# Designing a minibinder against a beta-lactamase hydrolase-like protein

The target was the beta-lactamase hydrolase-like protein phosphatase-like domain-containing protein from Rhodospirillales.

Target sequence: MTERIKVTDRYTIEKTPPTEDRVGHLSREGYRSLVNLRTHGEQNEVLSPGEEGKVADAHGLAYLNIPVSPQDINHDTADRFHDEVSRLPGPVAIHCASGRRAGLFTFIHVGRQLDMDGHEAATHAESHGYEFASPGAREFLRSAVDNHERDPEP

Starting binder: LPSYSYYTDNEFLEAMYRIIMRELGDRDVSDEEFFAVFLRALREVERLLGLGRRFSAEYIPLLFRYFRRRQRRYRRRRRRRRRRRRRRR

Co-folded model of the target and the binder:
């Protein structure tokens, strides 16, 4: 069982929420940003998103919390992730509770960035060993990538 | 370790594209020639951004395809503009 998925040389999906010590190790490994997709007060919370942000700041990491409920996966969140994460200094570590949310949005983002279609993006995610939570999650990724506005030429 | 600039997705991808297009513009070249230009651009951007390491071999084909498609779109837009100008004359 792998503890992380590397997606391009810029993005790493961490499959567990970091401890305070792990945040420090990420900084020493050369990560410049930490993205947390957990909502406040999730079960088995080690650091709240606010506490994690303070630890990240203490280690010089840019920090971004985009709360994503596992029960409310939506296109507005994919758009927000795409916009905000693209502006972070890289390399970027992304996590949630188990990596399912982090992987979903990271592979959508990368598929959009690299001009994939939705089928390519879904296959790309699977080639990294990413397992979609359901066929509906796979379809969500496909549509979020296929429906992304490309370079509009009037 | 030394002070270095943060980089974003846009900084990396645009730096790569600028270098590739400096060499190629709208030229119609083979995949082999494009790949040679792409690899030179990758090495140059690694130096410019202070990355210190080559990109993972896993992502070289994906990045290559991205820039190949992007240059082809540029070439198509250039052809449309030239046709519009000739029709106006």
């Amino acid at each position: 069982m792998t503890e992380r998925i590397k997606v391009t040389d810029r993005y790493t999906i961490e499959k567990t929420p970091p401890t305070e010590d792990r945040v420090g190790h990420l900084s020493r490994e050369g990560y410049r940003s930490l993205v947390n997709l957990r909502t406040h007060g999730e079960q088995n919370e080690v650091l709240s998103p606010g506490e994690e942000g303070k630890v990240a700041d203490a280690h010089g990491l840019a920090y971004l919390n985009i709360p994503v409920s596992p029960q409310d996966i939506n296109h507005d969140t994919a758009d927000r992730f795409h916009d905000e994460v693209s502006r972070l200094p890289g390399p970027v570590a992304i996590h949630c509770a188990s990596g399912r949310r982090a992987g979903l949005f990271t592979f959508i983002h990368v598929g959009r960035q690299l001009d994939m279609d939705g089928h390519e993006a879904a296959t790309h995610a699977e080639s990294h060993g990413y397992e979609f939570a359901s066929p509906g999650a796979r379809e969500f990724l496909r549509s979020a990538v296929d429906n992304h506005e490309r370079d509009p030429e009037p | 370790l030394p002070s270095y600039s943060y980089y974003t997705d846009n900084e990396f991808l645009e730096a790569m594209y600028r270098i590739i297009m400096r060499e190629l513009g709208d030229r119609d070249v083979s995949d082999e020639e494009f790949f040679a230009v792409f690899l030179r651009a990758l090495r140059e951007v690694e130096r410019l951004l202070g990355l210190g390491r080559r990109f993972s071999a896993e992502y070289i084909p994906l990045l290559f395809r991205y820039f190949r498609r992007r240059q082809r779109r540029y070439r198509r837009r250039r052809r449309r503009r030239r046709r519009r100008r000739r029709r106006r004359r």

All the structures and binding effects here were computed, and only experiments could confirm them.

## Helix 1 and the two ends of helix 3

The first mutant put leucine in place of the binder's Phe55 and tryptophan in place of Arg77, a pair predicted to favor binding. Arg77, in helix 3, had made a salt bridge with the target's Glu153. Tryptophan gave up that charge pairing but lay against both Glu153 and Pro154, plausibly because a broad aromatic ring suits a proline. Leu55, in a loop, only grazed the target's Asp9, where phenylalanine had rested. Elsewhere the binder's Tyr17 reached Pro154, while its Tyr59 let go of the target's His128. Neither substitution could be credited alone, and both went forward in the new incumbent, the best design so far.

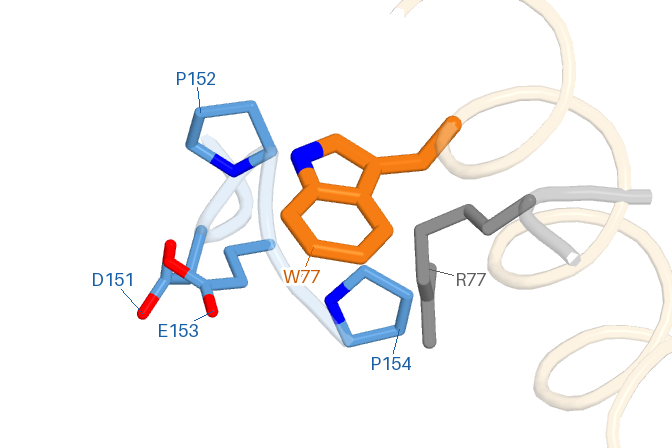
Tryptophan in place of Arg77 near the target's Asp151 to Pro154, with the old side chain gray, the new one orange and target residues blue. Throughout, dashed lines are the polar contacts of just the one model drawn; the description keeps to bonds found in a majority of the models.

With threonine in place of Asp9, glutamate in place of Arg22 and glutamine in place of Pro61, the next mutant was expected to come out ahead of the incumbent. Of these binder positions only 9, in helix 1, touched the target. Threonine traded the aspartate's salt bridge with the target's Arg10 for a hydrogen bond and stayed against Gln113, while the binder's Leu13 settled onto the target's Leu114. A small polar residue apparently sufficed here, though the gain could have come from any of the substitutions. All three were kept.

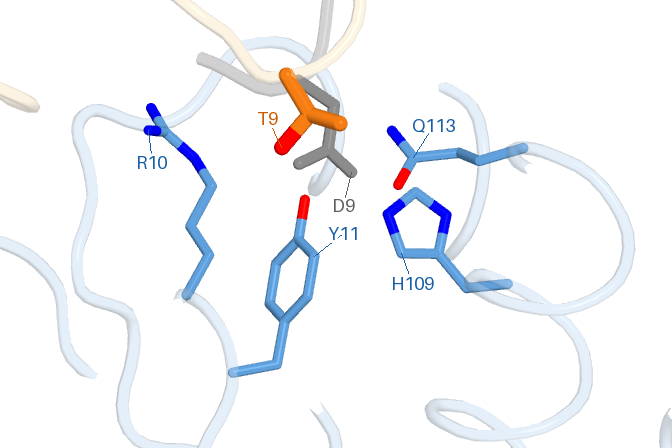
Threonine in place of the binder's Asp9, beside the target's Arg10, Tyr11, His109 and Gln113.

Per the model, isoleucine in place of Tyr74 moved binding sharply downward. This helix 3 tyrosine had leaned on the target's Pro154, whereas isoleucine met Glu153 instead. The binder's Arg73 also lost Pro154, and its Arg69 lost a salt bridge with the target's Asp115. A shorter, branched side chain probably could not cover the proline as a ring did, and Tyr74 stayed.

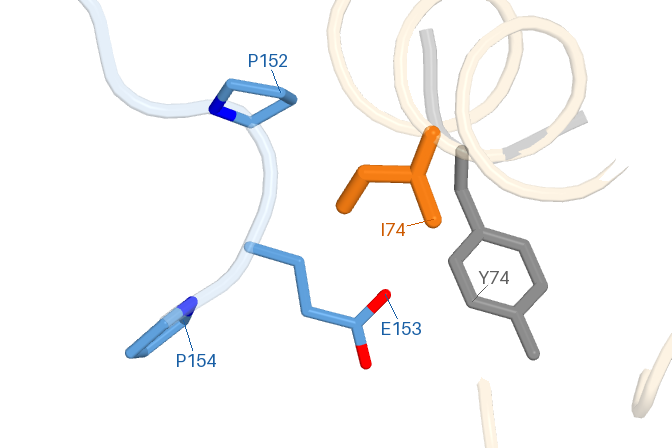
Isoleucine in place of Tyr74, near the target's Pro152, Glu153 and Pro154.

Predicted binding rose with proline in place of Arg54. Neither residue made a lasting contact with the target from this loop. The binder's Asn10 gained a hydrogen bond to the target's Gln113, while its Leu62 left Met116 and its Arg69 lost a salt bridge to Asp115. Proline may have stiffened the loop usefully, but the contacts gave no clear explanation. Pro54 joined the incumbent.

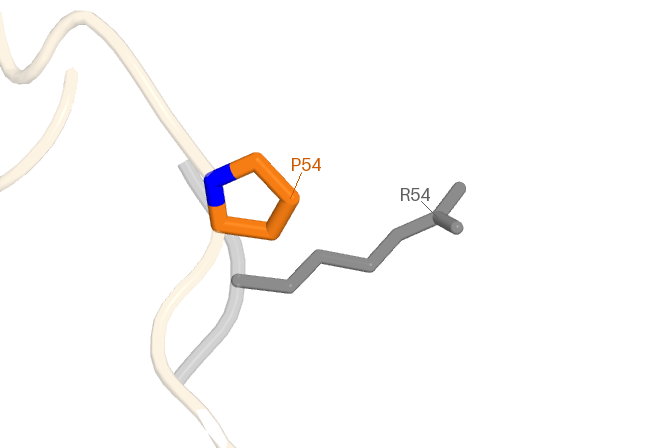
Proline in place of Arg54, with no target residue near enough to draw.

## Along the face of helix 3

Applied to the incumbent, tyrosine in place of Arg69 was predicted to disfavor binding heavily. The arginine had donated hydrogen bonds to the backbone of the target's Leu114 and Asp115 and formed a salt bridge with Glu120. With tyrosine, the binder could no longer be placed reliably on the target. The site seemed to need arginine's long reach, positive charge and fan of hydrogen-bond donors, so Arg69 remained.

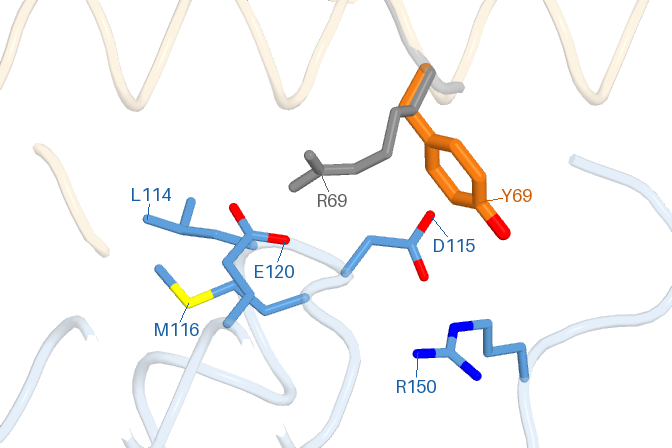
Tyrosine in place of Arg69, overlaid on the earlier pose near the target's Leu114, Asp115, Met116 and Glu120.

A mutant with arginine in place of Thr9, glutamine in place of Arg65 and phenylalanine in place of Arg69 was expected to finish far behind the incumbent. It yielded no dependable complex and was dropped. The binder's Arg65 and Arg69 had both paired with the target's Glu120, and neither replacement carried a charge. Thr9 had by then been hydrogen-bonding to the target's Arg10 and Tyr11, where another arginine might be crowded or repelled. The shares of the damage were unknown, although an aromatic residue at 69 had already been costly alone.

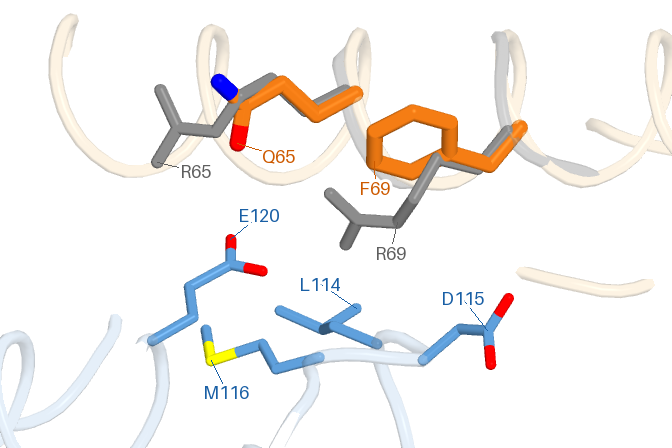
Phenylalanine in place of Arg69 and glutamine in place of Arg65, overlaid on the earlier pose by the target's Leu114, Asp115, Met116 and Glu120.

Proline in place of Ser3, together with glutamine in place of Tyr66, sent modelled binding steeply downward. Ser3, in the binder's N-terminal loop, had no regular partner, but Tyr66 had lain across the target's Leu114 and Asp115. The mutant's position on the target became uncertain, and it was set aside. Exchanging a flat ring for a flexible polar amide was the likelier cause, though proline could also have bent the loop.

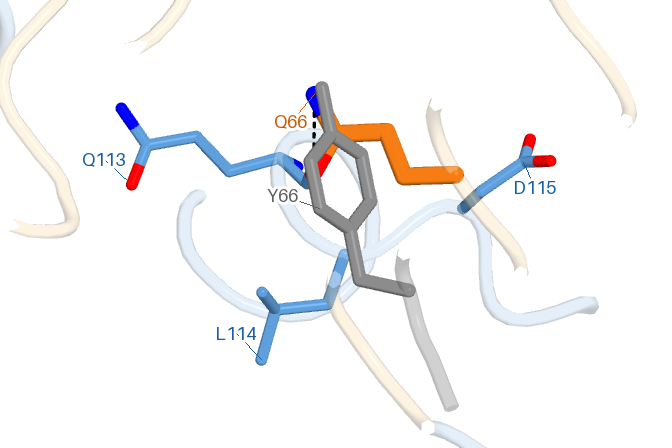
Glutamine in place of Tyr66, next to the target's Gln113, Leu114 and Asp115.

Given asparagine in place of Leu55, asparagine in place of Tyr59 and tyrosine in place of Arg70, computed binding dropped a long way. No convincing arrangement emerged, and the incumbent stood. Leu55 had only brushed the target's Asp9, and Arg70 its Pro154, whereas Tyr59 had stretched along the target's Thr8, Asp9 and Arg10. Losing that large ring was the natural suspect, but it was never tested separately.

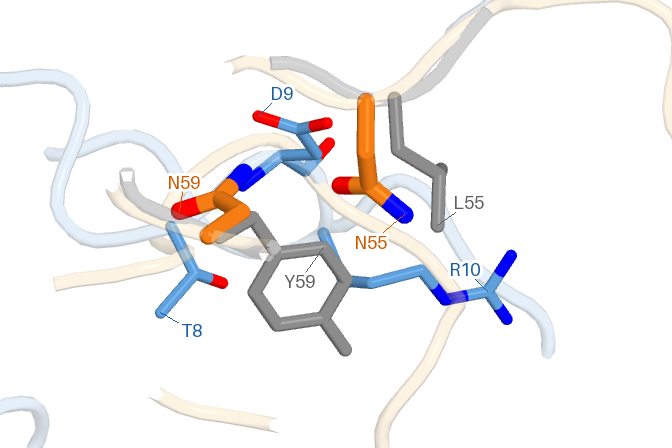
Asparagine in place of both Tyr59 and Leu55, overlaid on the earlier pose beside the target's Thr8, Asp9 and Arg10.

Leucine in place of Glu58, isoleucine in place of Leu62 and methionine in place of Arg73 were together predicted to weigh strongly against binding. Glu58 had hydrogen-bonded to the target's His128, Leu62 had nestled against Leu114 and His124, and Arg73 had paired with Asp115 while touching Pro154. Methionine removed a positive charge near the target's Arg150, yet the mutant still had no trustworthy pose and was discarded. Lost polar partners, or the awkwardness of a beta-branched residue in a helix, could each have contributed.

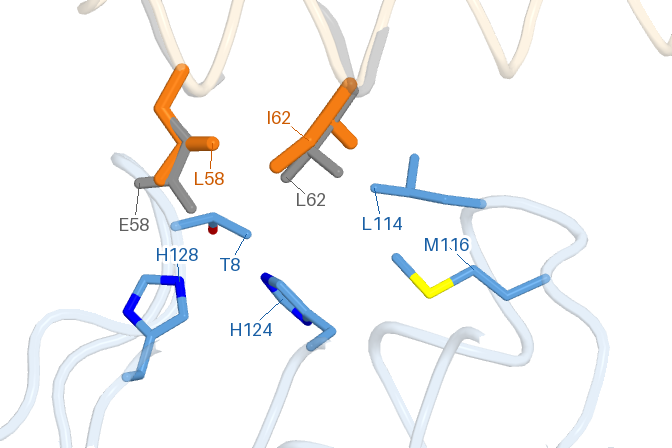
Isoleucine in place of Leu62 and leucine in place of Glu58, overlaid on the earlier pose near the target's Thr8, Leu114, Met116, His124 and His128.

With alanine in place of Ser3 and phenylalanine in place of Tyr66, the mutant was expected to come out about level with the incumbent. Position 3 still had no steady partner, and phenylalanine covered the target's Leu114 and Asp115 as tyrosine had. Set beside the glutamine mutant, this suggested that the ring mattered more than its hydroxyl. The incumbent was retained.

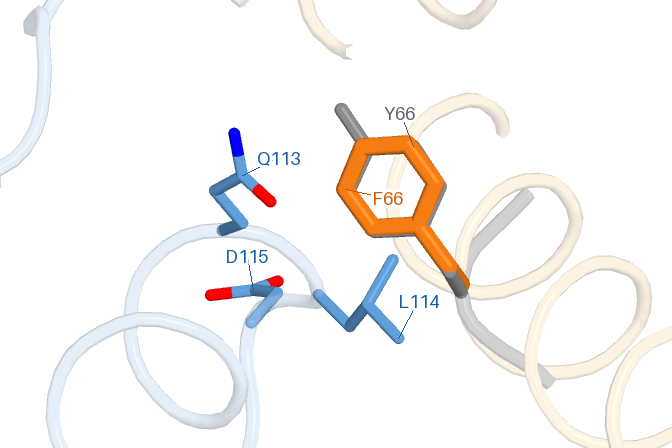
Phenylalanine in place of Tyr66, beside the target's Gln113, Leu114 and Asp115.

## The N-terminal loop and helix 2

According to the model, phenylalanine in place of Leu1 moved binding upward. Neither side chain held on to the target from the tip of the binder. The one new contact lay elsewhere, between the binder's Leu13 and the target's Gln113, so the reason for the gain remained unclear. Phe1 was carried forward.

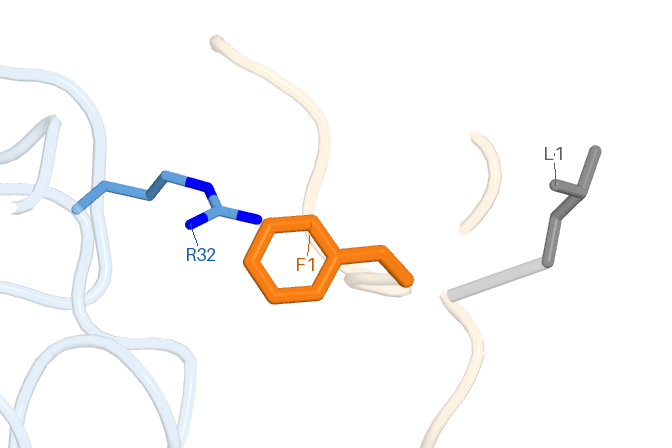
Phenylalanine in place of Leu1 near the target's Arg32, with the old binder overlaid on the new pose.

Predicted binding fell sharply with glutamate in place of Arg43. This helix 2 position did not engage the target in either form. Even so, the binder's Tyr6 came away from the target's Arg32, and its Tyr7 lost its side-chain hold on Arg10. Reversing the charge may have disturbed how the binder presented that loop, but no direct contact accounted for it. Arg43 was kept.

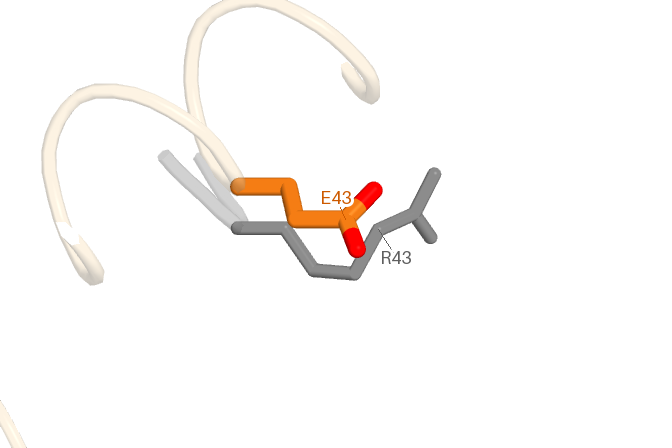
Glutamate in place of Arg43, too far from the target for any of its residues to appear.

Isoleucine in place of the binder's Thr8 was computed to disfavor binding strongly. Threonine had sat against the target's Arg87 and Leu88. In the mutant the whole pose shifted, leaving isoleucine only skimming the target's Thr8, Arg10, Gln113 and Leu114. The binder's Tyr59 found hydrogen bonds to the target's Val7 backbone and His128, but its Tyr6 lost Arg32 and its Tyr7 lost hydrogen bonding to Arg10. Extra bulk or the missing hydroxyl probably unseated the loop, and threonine stayed.

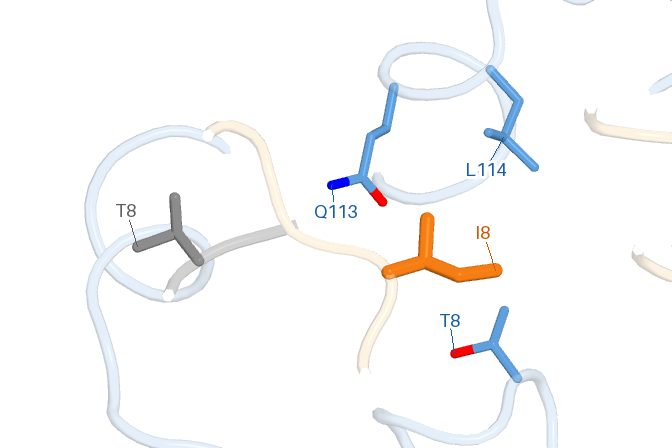
Isoleucine in place of the binder's Thr8 near the target's Thr8, Gln113 and Leu114, with the old binder overlaid on the new pose.

The mutant with phenylalanine in place of Tyr7 was expected to trail the incumbent by a wide margin. Tyrosine had lain along the target's Arg10, hydrogen-bonding to it through both side chain and backbone, and had also paired backbones with Gly90. Phenylalanine hardly reached Arg10. Helix 1 loosened too, as the binder's Thr9 lost the target's Tyr11 and its Asn10 and Leu13 lost Gln113. The same swap had seemed harmless at position 66, but here the hydroxyl appeared to anchor the region. Tyr7 remained.

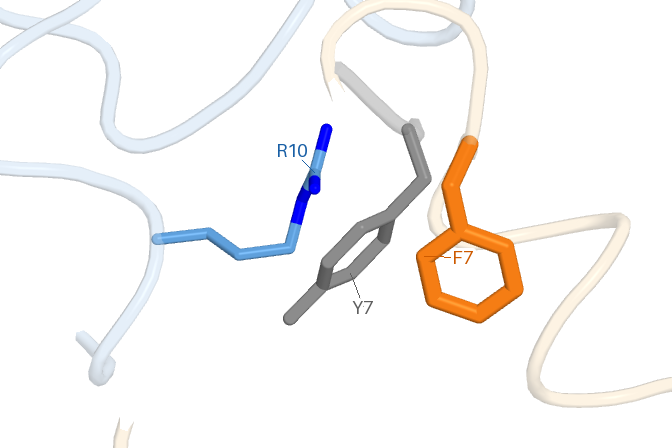
Phenylalanine in place of Tyr7, beside the target's Arg10.

## Helix 3 and the loops

In the model, lysine in place of Arg65 with glutamine in place of Arg69 pushed binding far downward. No reliable complex formed, and the mutant was dropped. Lysine could in principle have kept the salt bridge to the target's Glu120, but glutamine was neutral and probably too short to link Glu120 with the backbone of Leu114 and Asp115. That agreed with the other replacements of Arg69 and left the worth of Lys65 unresolved.

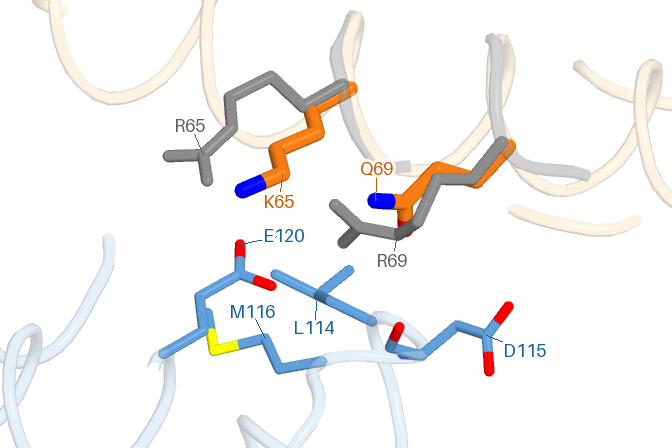
Glutamine in place of Arg69 and lysine in place of Arg65, overlaid on the earlier pose near the target's Leu114, Asp115, Met116 and Glu120.

Given aspartate in place of Arg53 and asparagine in place of Glu58, predicted binding dropped steeply. Arg53 had just grazed the target's Glu29, which an aspartate might repel, and Glu58 had hydrogen-bonded to His128, perhaps beyond an asparagine's reach. Neither new residue engaged the target. The binder's Tyr6 also lost Arg32, and its Tyr7 lost hydrogen bonds to Arg10 and Gly90. Neither substitution was adopted.

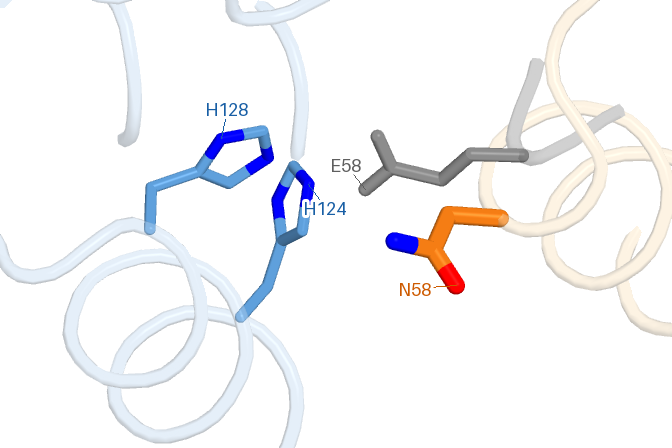
Asparagine in place of Glu58, near the target's His124 and His128.

Applied together, phenylalanine in place of Tyr4, leucine in place of Arg53 and phenylalanine in place of Tyr66 were predicted to disfavor binding. The ring at position 4 moved from the target's Pro91 to Arg10, Leu53 lost the faint touch with Glu29, and the binder's Arg65 lost its salt bridge to Glu120. Phe66 kept its usual contacts and had been tolerated before, which pointed tentatively to the other two substitutions. The incumbent held.

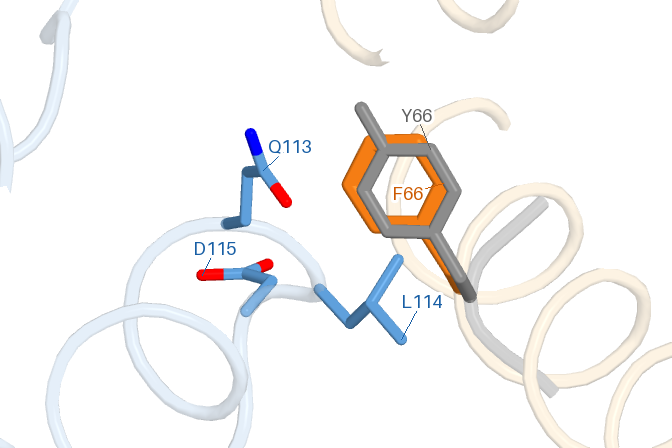
Phenylalanine in place of Tyr66, shown with the target's Gln113, Leu114 and Asp115.

With lysine in place of Ser5 and asparagine in place of Tyr6, the mutant was expected to land far behind the incumbent. Ser5 had scarcely met the target's Gly90, while Tyr6 had rested on Arg32 and Pro89. Lysine now lay against Arg32, a like charge, and asparagine made no lasting contact. The binder's Tyr7 lost hydrogen bonds to Arg10 and Gly90, and its Leu13 left Gln113. The missing ring or the added charge may have displaced the loop, and neither was kept.

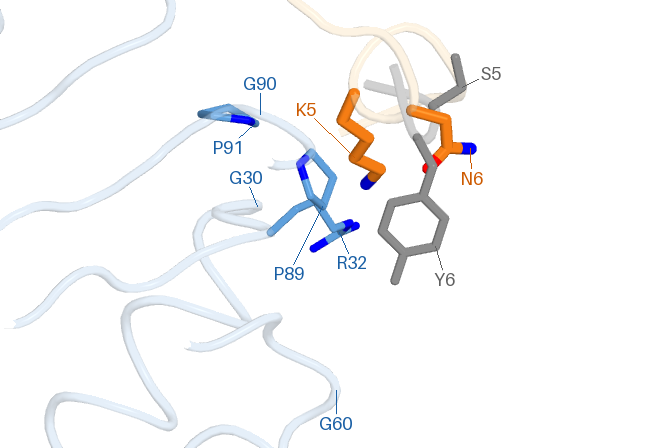
Lysine in place of Ser5 and asparagine in place of Tyr6, near the target's Gly30, Arg32, Pro89, Gly90 and Pro91.

## The whole interface

The best design overall carried Phe1, Thr9, Glu22, Pro54, Leu55, Gln61 and Trp77. It was predicted to bind far better than the starting binder, with a confidently modelled interface.

Final binder: FPSYSYYTTNEFLEAMYRIIMEELGDRDVSDEEFFAVFLRALREVERLLGLGRPLSAEYIQLLFRYFRRRQRRYRRWRRRRRRRRRRRR

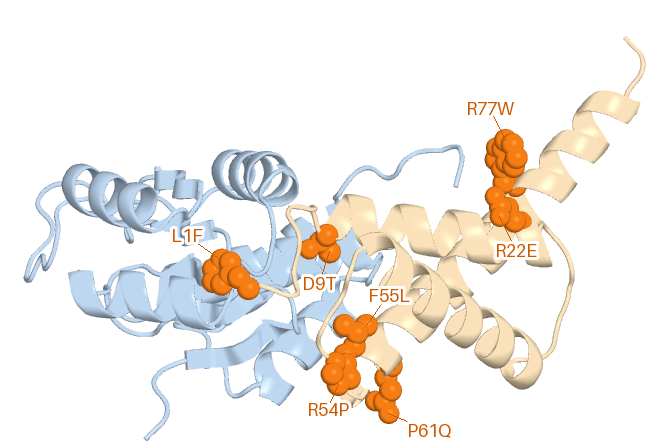
The final complex, with the target pale blue, the binder pale orange and the side chains that differ from the start as orange spheres.

At the binder's N-terminal end, the predictions favored tyrosine at 7, hydroxyl included, against the target's Arg10, and threonine at 8 against Arg87 and Leu88. Less directly, they supported a ring at 6 for the target's Arg32 and Pro89 and a small polar residue at 9, with the binder's Asn10 and Leu13 meeting Gln113.

Along helix 3, they favored arginine at 69 for the target's Glu120 and the backbone of Leu114 and Asp115, and tyrosine over isoleucine at 74. Combined mutants also pointed to glutamate at 58 for the target's His128, rings at 59, 66 and 77, leucine at 62, and arginines at 65 and 73 for Glu120 and Asp115.

The predictions argued against trading interface rings for small polar residues, neutralizing the arginines that faced the target's acidic patch, or unsettling the N-terminal loop. They also warned against treating positions off the interface as free, since single substitutions at binder positions 1, 43 and 54 all changed predicted binding without a steady contact of their own.